Researcher: The target is an RNA-binding S4 domain-containing protein from Mesoaciditogaceae.

Target sequence: MRLDKFLKISGIIRRRTVSQEVIELGGVTKDGRTLKPSYEVKVGDLLTVRMKNETVQIKITAIPLGNVRGSYFEIVSQKANGGELD

Starting nanobody, numbered sequentially along the chain: QVQLVESGGGLVQPGGSLRLSCAASGFPIQLYYMGWYRQAPGKQRELVARFAVAATPKYADSVKGRFTISGDNAKNTVYLQMNSLKPEDTAVYYCNARDRLVFFGEKPDDYWGQGTQVTVSS

Co-folded model of the target and the binder:
């Protein structure tokens, strides 16, 4: 499954077009490497996602089959991005 | 769709304890800041406690040391343990889910339960 689709279906990013923009701006890395929207997500991948207020590290636990609701990742660490959350 | 159902409210004497539950459906709670807010008559709704997976919980100063927020990912439920209750804690308590994973240019959505009454009285 493409990274941009995974982020949409998993609920990390609600809109796929926003997902593509965030990834293209270097918002998602693996082992310090910026990923492309077309990156093929694998179970066990450890991804760093930079967001507005925090940066999270997620471990991929399953690959969605179609648009099925479910748990597809675990948040394993978090840092606030230099400010108060909220 | 996101749905939040609160339970555990009631009438309790000063110094007593209550445990509030917020069962979430339609989404994994790890995607959200999960919180408890309260509103007393004639007052604005205020944050009581906020929970997020892998983050340190946040508390209002008035409840620190007395209230504990926690989450159970397997049950997709958030709890508020309220100890040493005071009459000033009397309010309707609301569960809230706020978008946690927000990118530049996005506006976070809030989702609210219907509320559960907590009354602390002799």
């Amino acid at each position: 499954m493409r990274l941009d689709k995974f982020l949409k279906i998993s609920g990390i990013i609600r809109r796929r077009t926003v997902s593509q923009e965030v990834i293209e701006l270097g918002g998602v890395t693996k082992d310090g490497r910026t990923l492309k929207p077309s990156y093929e997500v694998k179970v066990g991948d450890l991804l760093t996602v930079r967001m507005k207020n925090e940066t999270v590290q997620i471990k991929i636990t399953a690959i969605p089959l179609g648009n099925v609701r479910g748990s597809y990742f675990e948040i394993v660490s978090q840092k606030a991005n230099g400010g108060e959350l909220d | 769709q996101v749905q939040l159902v609160e339970s555990g409210g009631g009438l309790v004497q000063p110094g007593g304890s209550l445990r509030l539950s917020c069962a979430a459906s339609g989404f994994p709670i790890q995607l959200y800041y999960m919180g408890w807010y309260r509103q007393a008559p004639g007052k604005q709704r205020e944050l009581v406690a906020r929970f997020a997976v892998a983050a340190t919980p946040k508390y209002a100063d008035s409840v620190k040391g007395r209230f504990t927020i926690s989450g159970d990912n397997a049950k997709n439920t958030v709890y508020l343990q309220m100890n040493s209750l005071k009459p000033e804690d009397t309010a309707v308590y609301y569960c809230n889910a706020r978008d946690r994973l927000v990118f530049f240019g996005e506006k976070p959505d809030d989702y609210w339960g219907q509320g559960t009454q907590v009354t602390v009285s002799s």

Modeller: All structures and binding outcomes here are computer predictions rather than measurements.

Researcher: In the binder's CDR3, R100 lies against target E54 and forms a salt bridge with it. What does R100->N do?

Modeller: It is predicted to weaken binding, and the model cannot place the nanobody with confidence. Asparagine is short and neutral, so it probably cannot replace arginine's charge pairing.

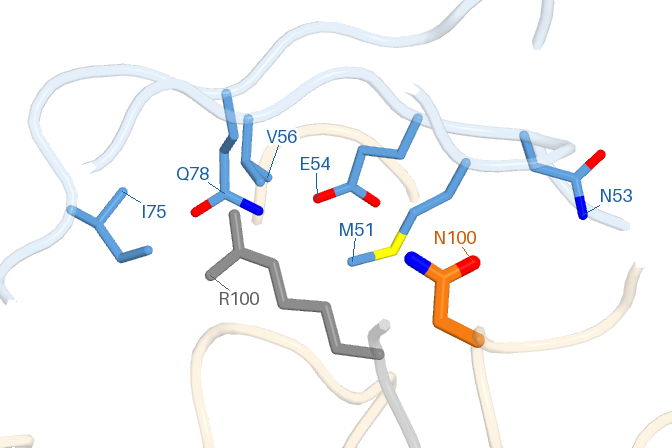
R100->N near target E54 and V56, with the old side chain gray, the new one orange and target residues blue. In every panel, a dashed line is a polar contact in that particular model; a bond that most other predictions lack is treated as absent in the text.

Researcher: Binder D99 also makes a salt bridge, with target R14. What about D99->F + R100->V?

Modeller: That design comes out behind in the prediction, with no reliable docked structure. Hydrophobic side chains can form neither bridge, a likely cause, though the cost of changing D99 is not isolated.

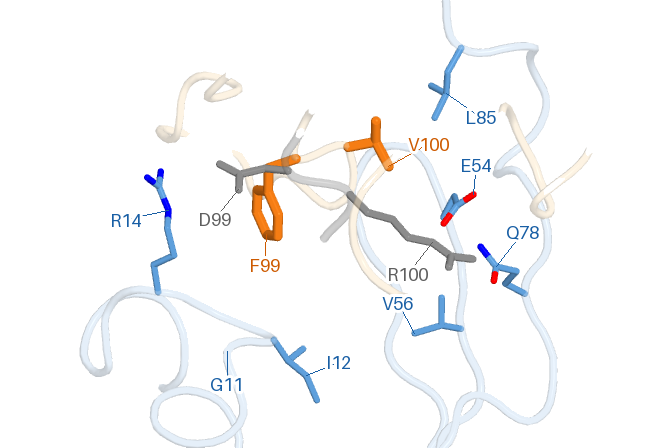
D99->F + R100->V near target R14 and E54.

Researcher: In CDR1, L31 rests against target G11 and F73. How does L31->S fare?

Modeller: It is predicted to be harmless but no improvement, so it is not kept. Serine only grazes F73, suggesting that leucine's packing is dispensable here.

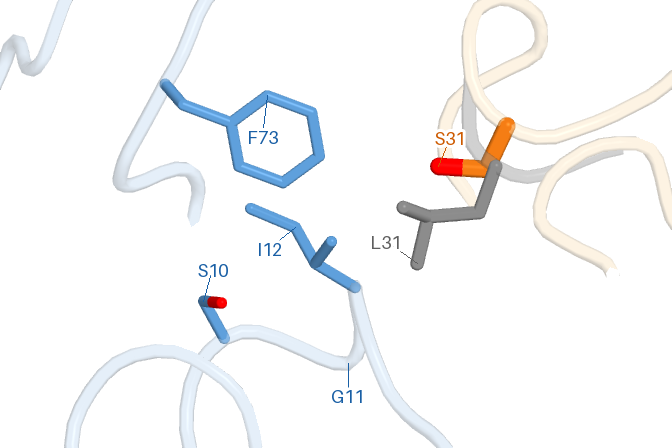
L31->S beside target G11 and F73.

Researcher: Next is Y33->V + V102->P. In CDR1, Y33 hydrogen-bonds to target E54 and touches L85, while V102 in CDR3 shares a backbone hydrogen bond with target K52.

Modeller: The modelled interaction gets weaker, and the pose becomes uncertain. Valine lacks tyrosine's hydroxyl and reach, and proline has no backbone NH to donate. Either or both could be responsible.

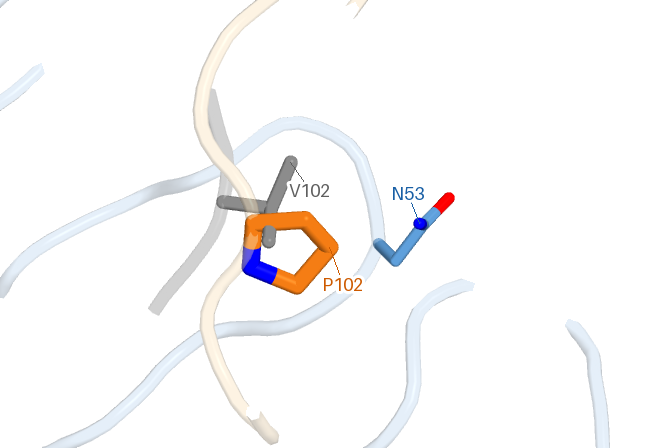
The V102->P substitution near target N53.

Researcher: R50 in CDR2 leans on target D86. What happens with R50->S?

Modeller: Predicted binding is essentially unchanged, and the starting design remains the current lead. Serine makes no lasting contact, so this touch on the target's final residue seems to contribute little.

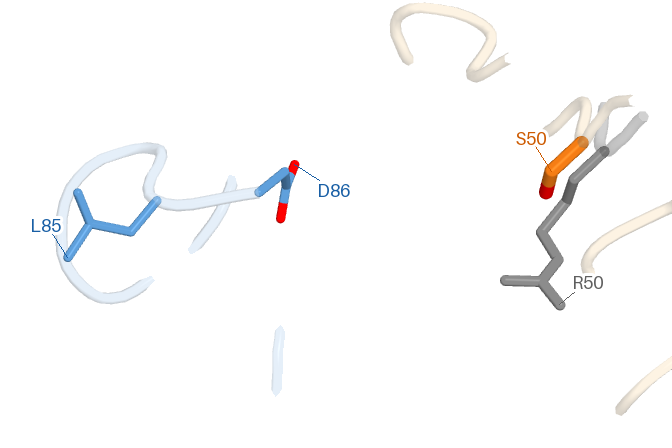
R50->S near target L85 and D86.

Researcher: And L31->R + A54->I? Binder L31 sits on target G11 and F73, and A54 in CDR2 just brushes target I75 and Q78.

Modeller: Together they are predicted to impair binding, leaving no trustworthy pose. Both add bulk, and arginine brings positive charge near target R14. Crowding or repulsion is plausible, but neither substitution can be singled out.

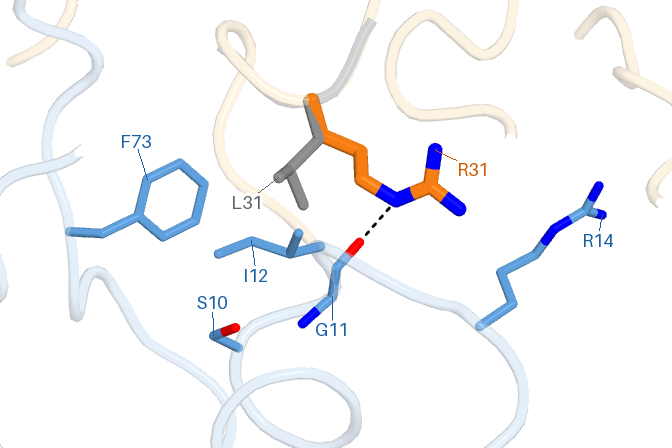
The L31->R substitution near target G11, R14 and F73.

Researcher: L101 in CDR3 packs against target I12 and M51. What does L101->W give?

Modeller: It comes out ahead in the prediction and becomes the current lead. Tryptophan keeps those partners and reaches target V56, F73 and I75, so its broad ring probably covers this hydrophobic patch more fully. Binder V53 now touches target I75, although binder Q30 loses its hold on F73.

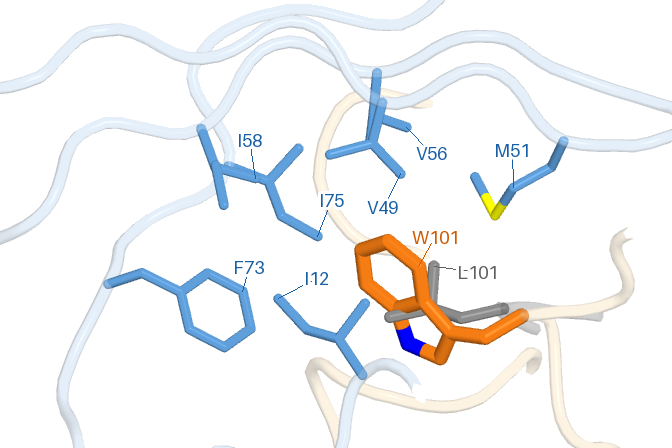
L101->W among target I12, M51, V56, F73 and I75.

Researcher: On that background, what about P28->D + V102->P? P28 in CDR1 has no consistent contact, while V102 packs against target K52 and bonds to its backbone.

Modeller: The modelled interaction gets much stronger, making this the current lead. The pose shifts: binder Q30 returns to target F73 and hydrogen-bonds to the backbone of both F73 and I75, while binder Y32 and Y33 lose their bonds to target R14 and E54.

Binder D28 only skims F73 and P102 has no stable contact, so the benefit may be indirect, through loop shape. Neither can take the credit alone, and the same proline was in the weaker design with Y33->V, so context appears to matter.

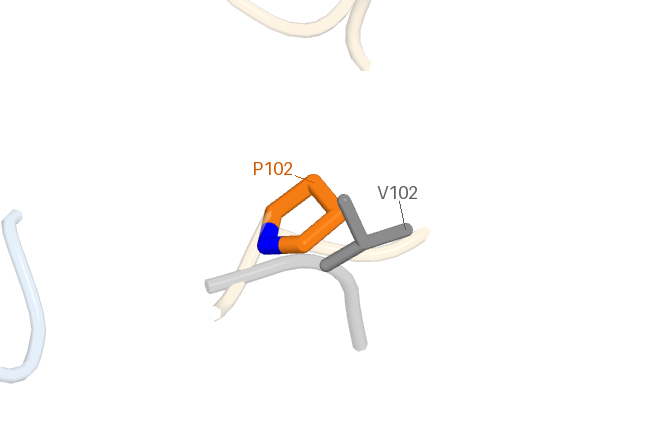
The V102->P substitution, with the old binder laid onto the new pose.

Researcher: So Q30 in CDR1 now packs against target F73 and I75 and bonds to their backbone. What does Q30->M do?

Modeller: It is predicted to weaken binding sharply. Methionine retains the packing but loses the hydrogen bonds, and neighbouring binder L31 comes away from target I12 and F73. New contacts from binder Y33 and A54 do not compensate. The target's strand backbone probably needs a polar partner such as glutamine's amide.

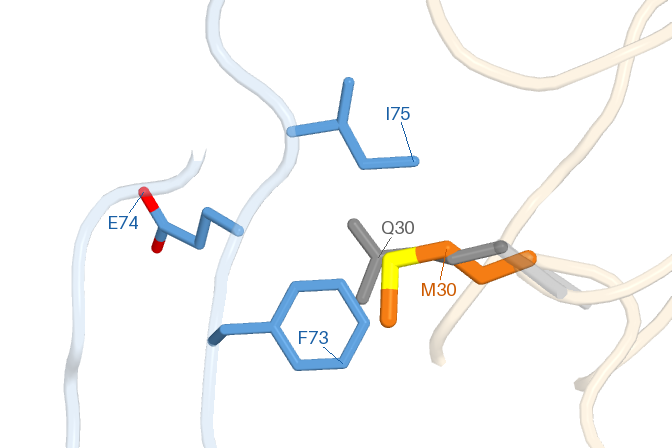
Q30->M alongside target F73, E74 and I75.

Researcher: Binder R100 still forms its salt bridge with target E54. How about R100->L?

Modeller: That falls far behind the current lead in the prediction, with no dependable placement. Leucine offers hydrocarbon bulk without charge. Taken with the asparagine result, this suggests that a long, positive side chain is what counts.

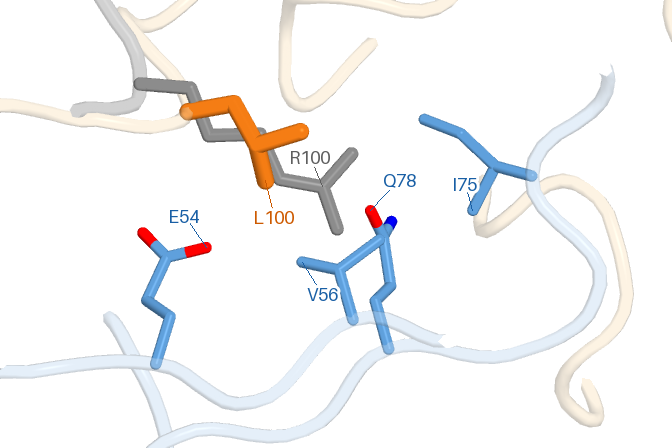
R100->L near target E54, V56 and I75.

Researcher: In the current lead, F103 in CDR3 lies against target R15 and V18. What comes of F103->I?

Modeller: It is predicted to improve binding and is carried forward. Isoleucine touches the same residues, so the contacts do not explain the gain. A smaller, branched side chain may simply fit this spot more comfortably.

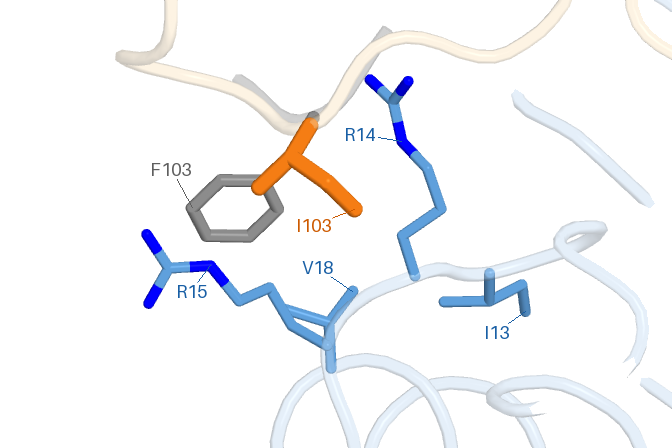
F103->I beside target R15 and V18.

Researcher: Binder W101 now contacts target I12, M51, E54 and V56, with a hydrogen bond to E54. What about W101->F?

Modeller: The modelled interaction stays about level, and the current lead keeps tryptophan. Phenylalanine trades I12 for target I75 and gives up the hydrogen bond, while binder Y33 forms one to E54. Aromatic packing seems to matter more than tryptophan's ring NH.

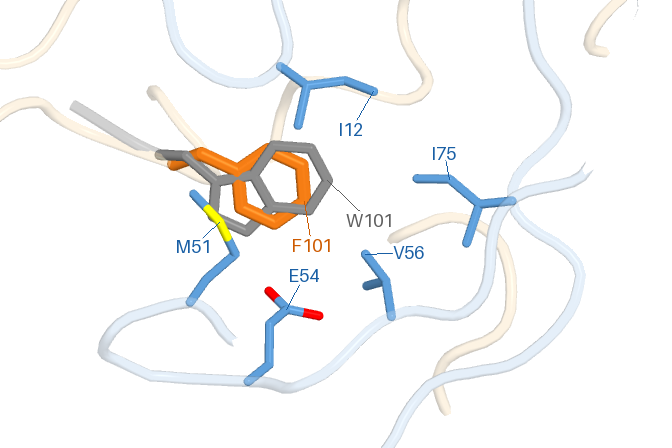
W101->F among target I12, M51, E54, V56 and I75.

Researcher: Consider Q30->L + D109->K. Q30 has its packing and backbone bonds with target F73 and I75, and D109 in CDR3 forms a salt bridge with target R14.

Modeller: The pair is predicted to be very harmful. Leucine packs without hydrogen bonding, as methionine did. Lysine reverses the charge near R14 and finds no steady partner, and binder I103 slips off target V18. Both lost polar interactions could contribute, but their shares cannot be separated.

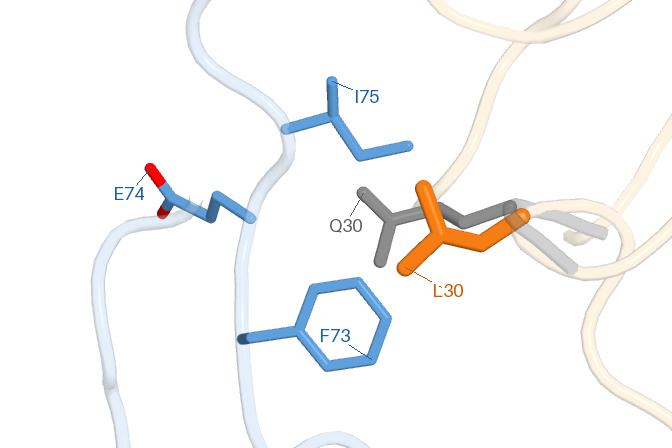
The Q30->L substitution alongside target F73, E74 and I75.

Researcher: E106 in CDR3 has a salt bridge with target R15. What is the effect of E106->G?

Modeller: Predicted binding weakens. Glycine makes no sustained contact, and binder I103 again leaves target V18. The charge pair probably helps hold this stretch of loop in place, and glycine's flexibility may loosen it further.

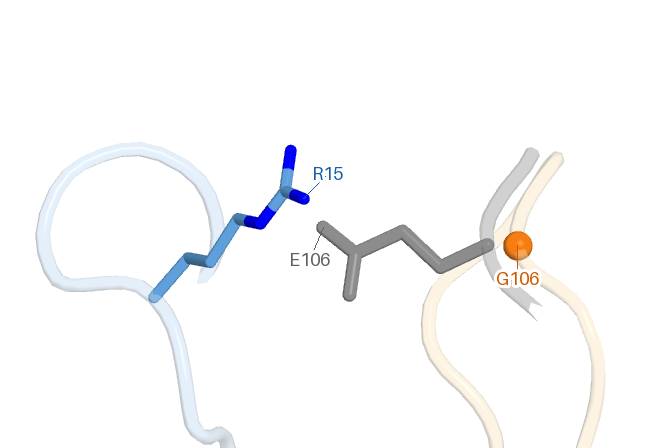
E106->G near target R15.

Researcher: Y33 in CDR1 makes only glancing contact with target E54 in the current lead. And Y33->F?

Modeller: It makes little difference to the prediction, so tyrosine stays. Phenylalanine settles against target L85, and the hydroxyl appears unnecessary in this pose.

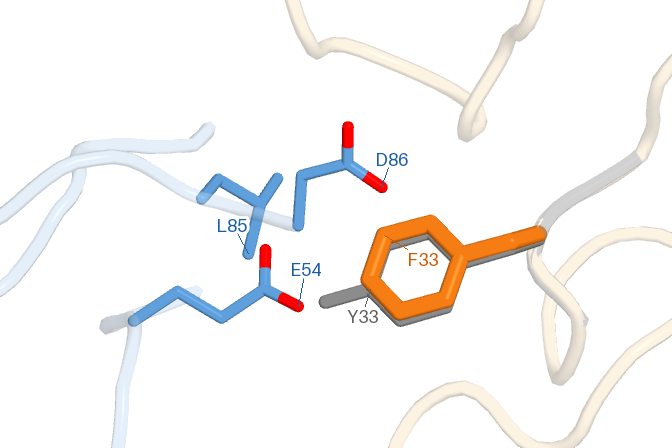
Y33->F near target E54, L85 and D86.

Researcher: What about D28->F + R100->N? Binder D28 lightly touches target S71 and F73, and R100 pairs with target E54.

Modeller: The design comes out far behind in the prediction and has no convincing pose. R100->N was already unfavorable alone, so the missing salt bridge is a likely contributor. The effect of phenylalanine at 28 remains unknown.

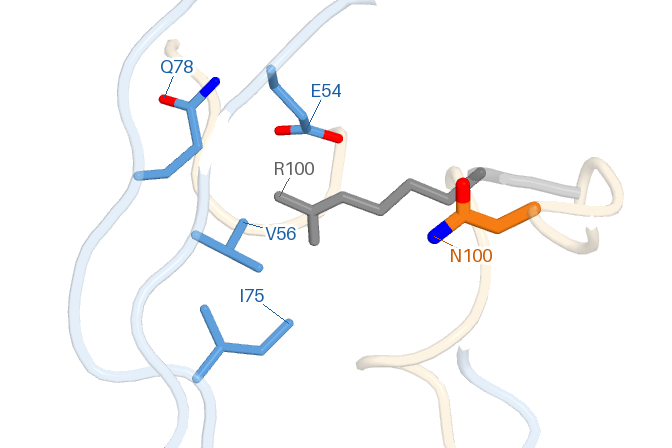
The R100->N substitution near target E54 and V56, with the variant laid onto the earlier design's pose.

Researcher: Which design is best overall?

Modeller: The one carrying P28->D + L101->W + V102->P + F103->I. It is predicted to bind far better than the start, with a confidently modelled interface.

Final sequence: QVQLVESGGGLVQPGGSLRLSCAASGFDIQLYYMGWYRQAPGKQRELVARFAVAATPKYADSVKGRFTISGDNAKNTVYLQMNSLKPEDTAVYYCNARDRWPIFGEKPDDYWGQGTQVTVSS

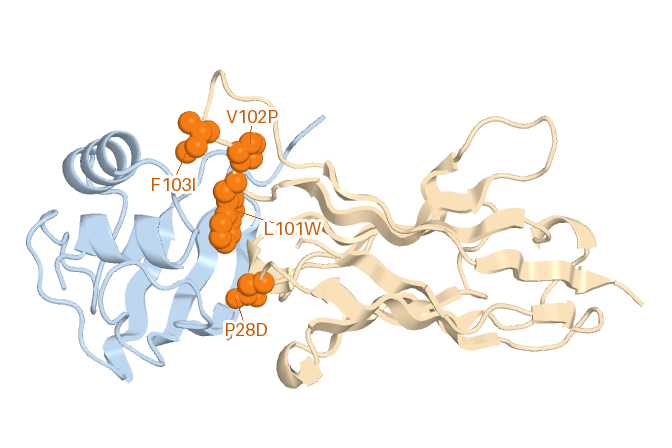
The final complex, with the target pale blue, the binder pale orange and side chains that differ from the start as orange spheres.

Researcher: What does this target want from a binder?

Modeller: The predictions favor an aromatic residue on its hydrophobic patch, flanked by well-matched polar partners. Binder position 101 suits tryptophan or phenylalanine against target M51 and V56. Glutamine at 30 bonds to the backbone of target F73 and I75, and arginine at 100 pairs with target E54.

On the target's basic side, glutamate at binder 106 meets R15, and isoleucine at 103 is preferred to phenylalanine against R15 and V18. Binder D99 and D109 pair with target R14, though neither was changed alone. Likewise, D28 and P102 are supported only as a pair.

Binder positions 31, 33 and 50 look more forgiving, accepting serine, phenylalanine and serine respectively in the designs where they were tried. Above all, the predictions argue against removing the charge at 100 or 106, or replacing the amide at 30 with a side chain that can only pack.